The starting design is a 78-residue minibinder that lies mainly along its second helix against a mostly helical site on its target, RNA polymerase from Bacillales (possibly a single domain of it).

Target sequence: MNQLEDERFRYLINEHNDYLLQLSYLYVKDWNTAEDIVQEVFIKYWVKSEQFQGQSSLRTYLTRMTINRSKDYLKSWRYRAQTLTNVFTDSNRTKNQLILQDEQLIVAEAVLSLPIKFREVIILYYFNELTIQNISNILVTSESTIKYRLKKAKERLKDILSTQQWEVLLNE

Starting binder sequence: GLKEELEREMAEYRRQLEVVQRAIQAVQEALRRNGYDNKELNAILSALKQTYRNIMSGYIDAGFVYVVYLIANGLDGV

Here is the predicted structure of the unmutated complex.
Amino acid sequence: MNQLEDERFRYLINEHNDYLLQLSYLYVKDWNTAEDIVQEVFIKYWVKSEQFQGQSSLRTYLTRMTINRSKDYLKSWRYRAQTLTNVFTDSNRTKNQLILQDEQLIVAEAVLSLPIKFREVIILYYFNELTIQNISNILVTSESTIKYRLKKAKERLKDILSTQQWEVLLNE
Amino acid sequence: GLKEELEREMAEYRRQLEVVQRAIQAVQEALRRNGYDNKELNAILSALKQTYRNIMSGYIDAGFVYVVYLIANGLDGV
């Protein structure tokens, strides 16, 4: 890769790495796997990028690639092997979580515990601030199903959280 | 209140992530110039990546609390 192409590739990574990494991690719940997935996405895009002329949002295109690759990982035998030996853990909850109270951390863990179908619509709608239409396109799923999954996600959170935990969030 | 507190926390996490990411890039460039086997630079890079993961985890947790806060108070627009 020549120096100009190398600089353009670094710019691409600088602009998109953080949110793609966050996105993949929220699917696979493993930083090393998420880093590998995001790296594969950048390389695959760069090899084929001369055909992409910026006609659609590059962020949307990379998001879809990252989601698809993350879901492929979840279906793989390596994910099944990892699941048998590990439960989801966030070993990095330490220093930056000193601001959050224990009750608030329980709320965050409840969202992470949602089945992927519900968790992903929460992620895409609230974190990535995508419209229902965009999510429908990315997931190849009807808008009515996306709305239903958001509704069910809210219901599951209510079932997981105690009345006291829920009340901590009200009327602040 | 809680909404504004969480928004401030999330913004601070974002600022910290930007700072750490720039530091990671600087160390990666130094490795390219000084040799990818430089032990001191590789140790610094490893520490920065771990710091990045720590900050990102905090950002994710604060973000989820914020989302559930919006849901609880009917502020999520859905």

On helix 2, binder R53 forms a salt bridge with target E35, I60 meets target Y25 and L26, and F64 nestles among nonpolar side chains. In the closing loop, binder D76 pairs with target K154. All structures and effects here come from computer predictions of the interface, not from measurements.

Each trial mutates the parent sequence, the best design so far. Residues belong to the binder unless marked as the target's.

What does N54L+G77L+V78W do to the starting design? It is predicted to be harmless, and the parent sequence stays. In the loop, W78 keeps valine's contact with target Y125 and reaches target K147, L150, K151 and K154, while neither new leucine finds a steady partner. Touching more surface brings no evident gain.

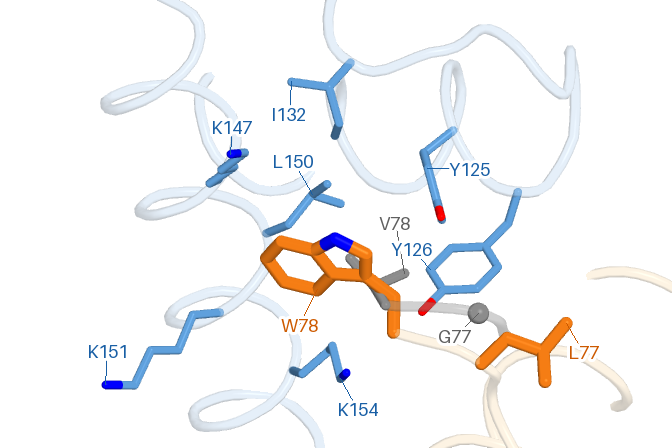
V78W and G77L near target Y125 and K154, with old side chains gray, new ones orange and target residues blue. In every panel, a dashed line is a polar contact in that particular model; only those that persist from model to model count as bonds in the text.

How does Q25R+V67E, with one mutation in each helix, fare? The pair is predicted to be harmful. Position 25 loses its hydrogen bond to target N14, and position 67 keeps target Y126 but loses target F127. A carboxylate probably suits these rings poorly, though either mutation could be responsible.

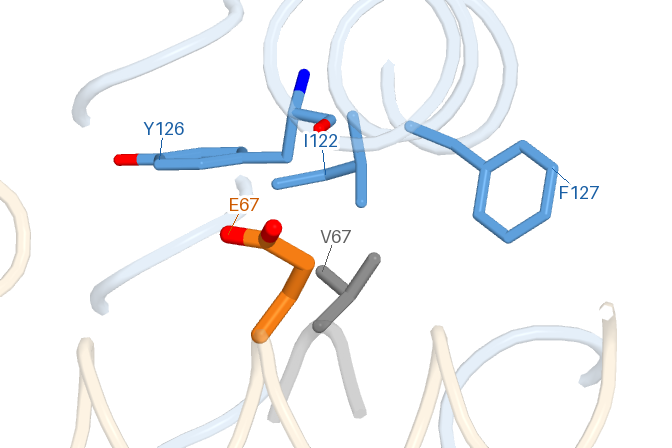
V67E beside target I122, Y126 and F127.

What follows when Q21E+V65E puts an acid on each helix? The prediction is a harmful effect. Position 21, previously in marginal contact, now presses a negative charge against target D18. E65 trades valine's packing on target Q104 and V107 for a hydrogen bond to that glutamine, close to target E103. Repulsion is plausible at both sites.

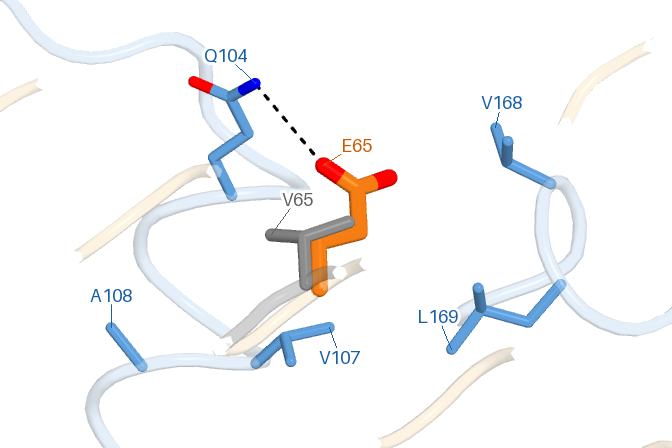
V65E with target Q104 and V107.

What about N54W+Y59T+V67W, all on helix 2? This trial is predicted to be harmful. W54 has no steady partner, and T59 gives up tyrosine's contact with target Q22. W67 retains target Y126 and F127 and adds a backbone hydrogen bond, but N73 loses its bond to target L169. The bulky ring may shift the helix.

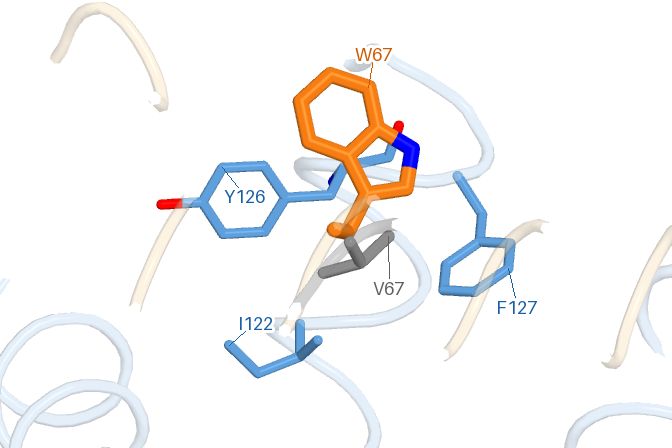
V67W next to target Y126 and F127.

How does L6D+Q50H+I71T compare with the parent sequence? It is predicted to be harmful. Positions 6 and 50 have little or no contact before or after. Late in helix 2, T71 keeps target K154 but loses isoleucine's packing against target Y126, which suggests a need for a larger nonpolar side chain.

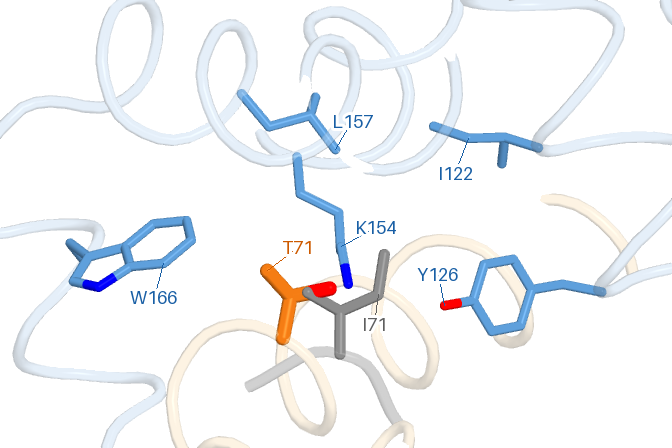
I71T near target Y126, K154 and W166.

What is the effect of L2K+R53I+V65E? The combination is predicted to be very harmful. In the parent sequence, L2 touches target E172, R53 engages target W31, N32 and E35, and V65 rests on target Q104 and V107. The variant cannot be placed reliably, so losing arginine's polar links and charging position 65 are only possible causes.

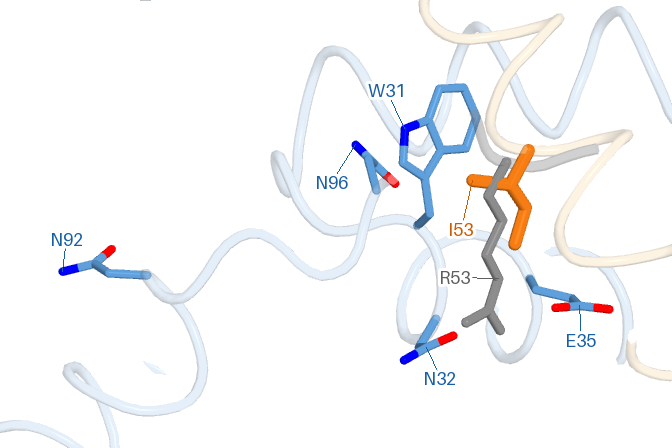
R53I with target W31, N32 and E35.

What happens when G63S+V67I slightly enlarges two helix 2 residues? The change is predicted to be helpful and becomes the parent sequence. S63 rests against target F127, which glycine only grazes, and I67 retains target Y126 and F127. Modest added volume may fit these rings more snugly, though neither mutation is tested alone.

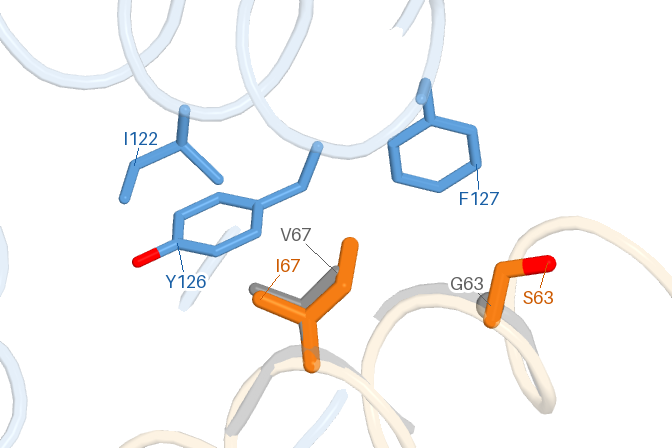
G63S and V67I beside target Y126 and F127.

Where does M56Y+D76L leave the design? These mutations are predicted to be strongly harmful. On helix 2, Y56 adds target Y25 to methionine's contacts, while I60 loses that same partner. In the loop, L76 still touches target Y126 but forfeits the hydrogen bond to it and the salt bridge to target K154. Crowding and lost polar pairing could both contribute.

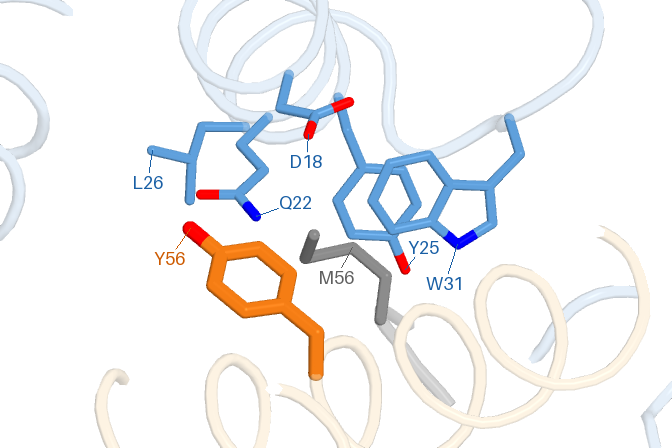
M56Y among target Q22, Y25 and W31.

How does helix 2 respond to K49R+N54H+N73F? A harmful result is predicted. R49 lacks lysine's salt bridge to target E35, and H54 loses contact with target K95. F73 stays against target L170, but its ring cannot reproduce asparagine's hydrogen bonds to the backbone of target L169 and N171.

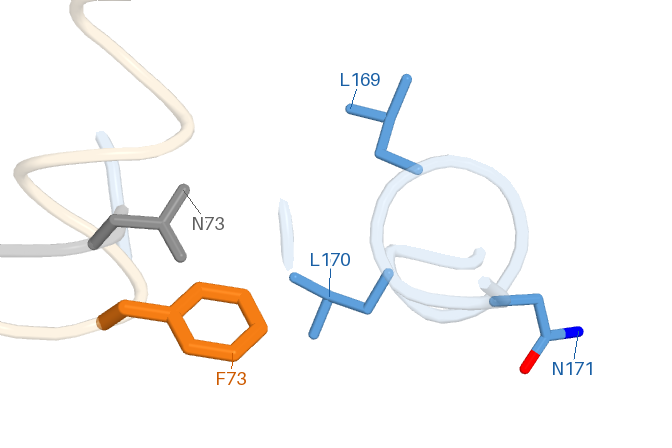
N73F alongside target L169, L170 and N171.

What does D76K, a charge reversal in the loop, do alone? It is predicted to be harmful. Lysine lies against target Y125 and Y126, without aspartate's hydrogen bond to the latter or its salt bridge to target K154. This isolated mutation suggests that packing cannot replace those polar links.

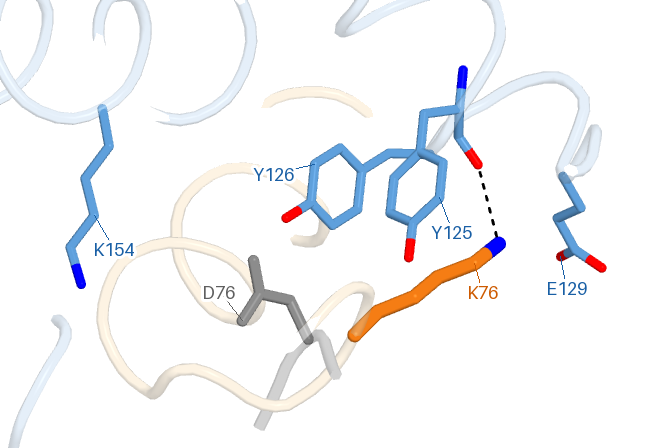
D76K near target Y125, Y126 and K154.

And Q21I, on helix 1? This mutation is predicted to be helpful and joins the parent sequence. Glutamine's hydrogen bond to target D18 gives way to packing on the same residue, while Y59 replaces F64 against target F127. The contacts do not clearly explain the gain.

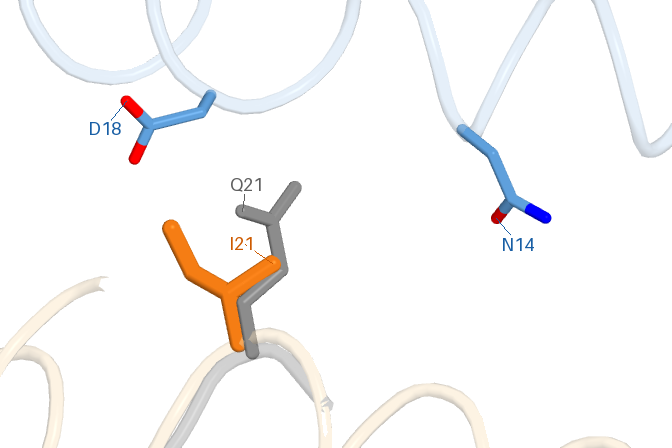
Q21I beside target N14 and D18.

What comes of R32E+I60D+V65S? The set is predicted to be severely harmful, leaving no dependable model of the complex. Although E32 would remove a like-charge pairing between helix 1 and target R10, the other mutations make nonpolar helix 2 positions polar. In the parent sequence, V65 meets target Q104 and I60 meets target Y25, L26 and F127, where burying aspartate is probably costly.

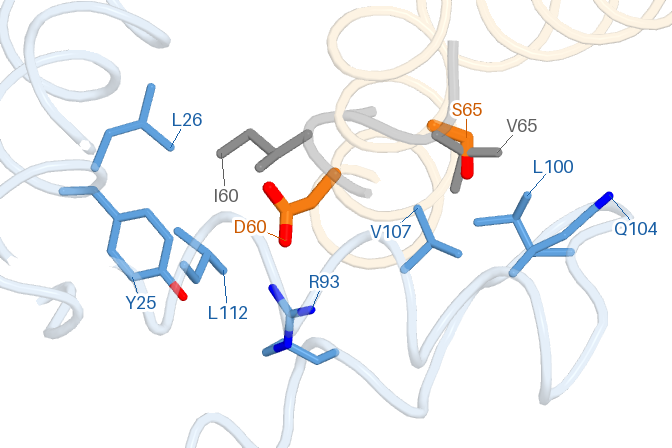
I60D and V65S, overlaid on the parent sequence's pose, near target Y25, L26 and Q104.

Does F64L, in helix 2, make a difference? The swap is predicted to be harmless, and it is not carried forward. Leucine touches target L26, A108, V111 and L112 just as phenylalanine does, so this pocket appears to accept nonpolar bulk with or without a ring.

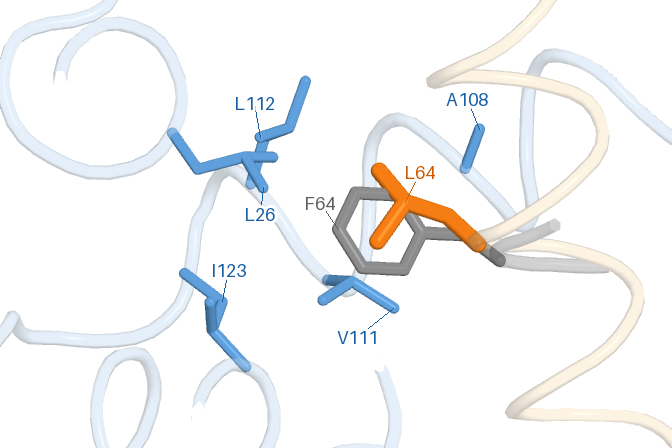
F64L among target L26, A108, V111 and L112.

How does M56A+D61S+V78T turn out? It is predicted to be helpful, and all three mutations enter the parent sequence. On helix 2, A56 keeps target W31 but releases target Q22, while S61 exchanges a salt bridge to target R93 and packing on target L105 and A108 for contact with target F88. In the loop, T78 leaves target Y126 and gains a hydrogen bond to target K154. Their contributions cannot be separated.

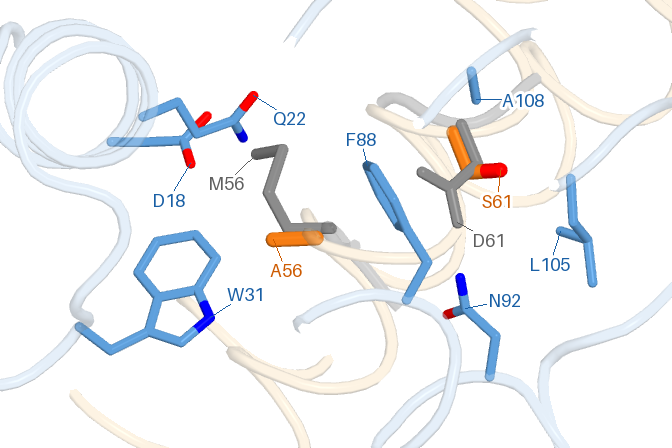
M56A and D61S with target Q22, W31 and F88.

What results from Y13T+I60V+S63F? This trial is predicted to be harmful. On helix 1, T13 loses target L98. V60 keeps target L26 but sheds target Y25, W31 and F127. F63 spans target Y126 and F127 while I67 loses the latter, perhaps because the two binder residues compete for room.

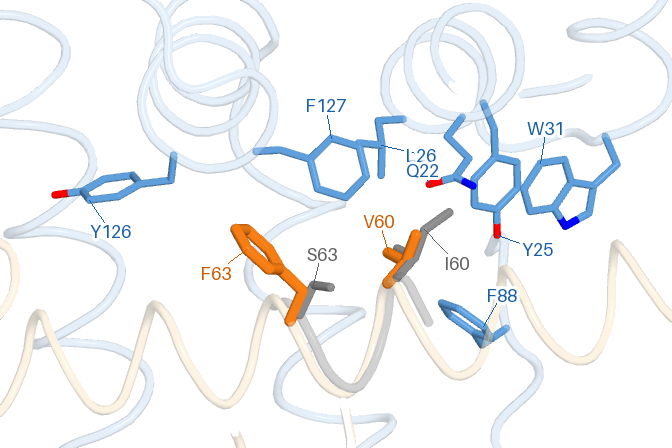
I60V and S63F near target L26, W31 and F127.

What if the mutations are R53H+D76V? Together they are predicted to be harmful. H53 retains target W31, loses target N32, and makes a hydrogen bond to target E35 in place of a salt bridge. V76 merely brushes target Y126, and T78 loses its contacts too, suggesting that aspartate anchors the loop.

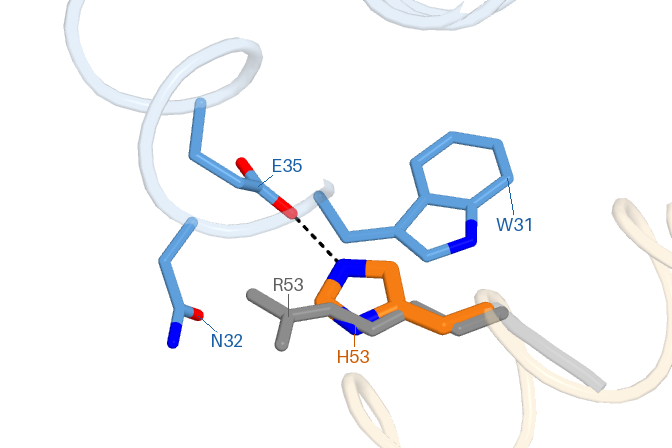
R53H beside target W31, N32 and E35.

Does I55V+G58S, midway along helix 2, matter? The effect is predicted to be neutral, so the parent sequence stands. Position 55 has no steady partner in either form, and S58 only skims target L100, consistent with both lying outside the main interface.

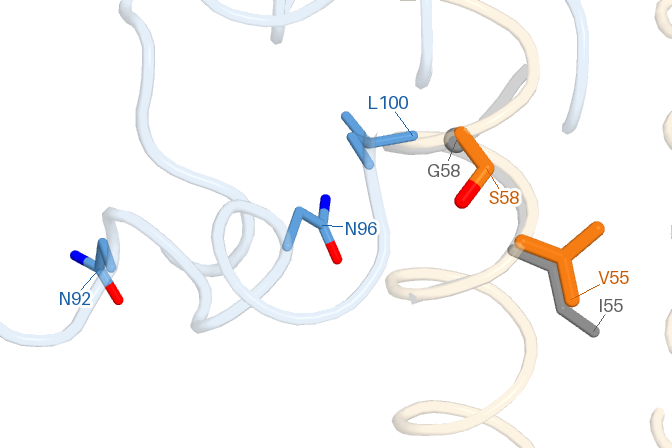
I55V and G58S with target N92, N96 and L100.

What does S57N do on the same helix? It is predicted to be harmless and is not kept. Asparagine preserves serine's hydrogen bond to target W31 and adds some packing there, so either small polar side chain seems to serve.

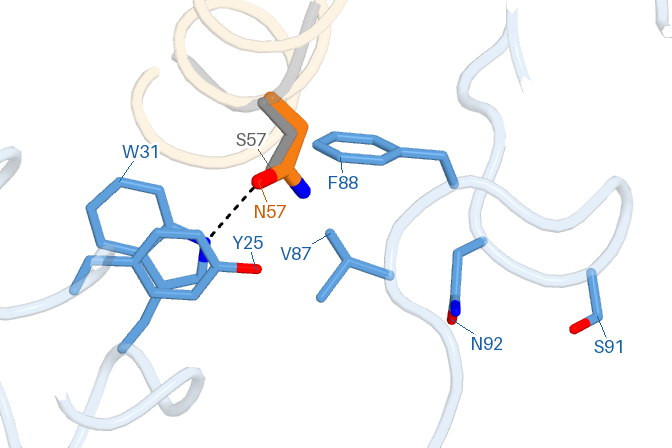
S57N near target W31, F88 and N92.

The best design overall carries Q21I+M56A+D61S+G63S+V67I+V78T and is predicted to be far better than the start, with a confidently modelled interface.

Final binder sequence: GLKEELEREMAEYRRQLEVVIRAIQAVQEALRRNGYDNKELNAILSALKQTYRNIASGYISASFVYIVYLIANGLDGT

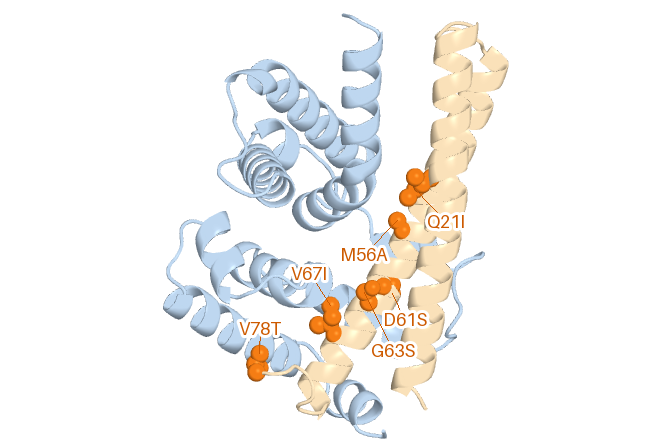
The whole final complex, with the target pale blue, the binder pale orange and side chains that differ from the start as orange spheres.

Against this target, the predictions favor a nonpolar face on helix 2: I60 against target Y25, L26 and W31, phenylalanine or leucine at 64, valine at 65, and I67 and I71 against target Y126. Small residues at 56, 61 and 63 fit alongside, and isoleucine is favored at 21 on helix 1. Polar links flank this face, with K49 and R53 pairing with target E35, N73 bonding to the target backbone, and D76 and T78 engaging target K154.

The predictions argue against replacing D76, placing acids at 60, 65 or 67, shrinking I60 or I71, and putting large rings at 56, 63 or 67. Among these cautions, only the one for D76 has support from an isolated mutation; the rest are inferred from combinations.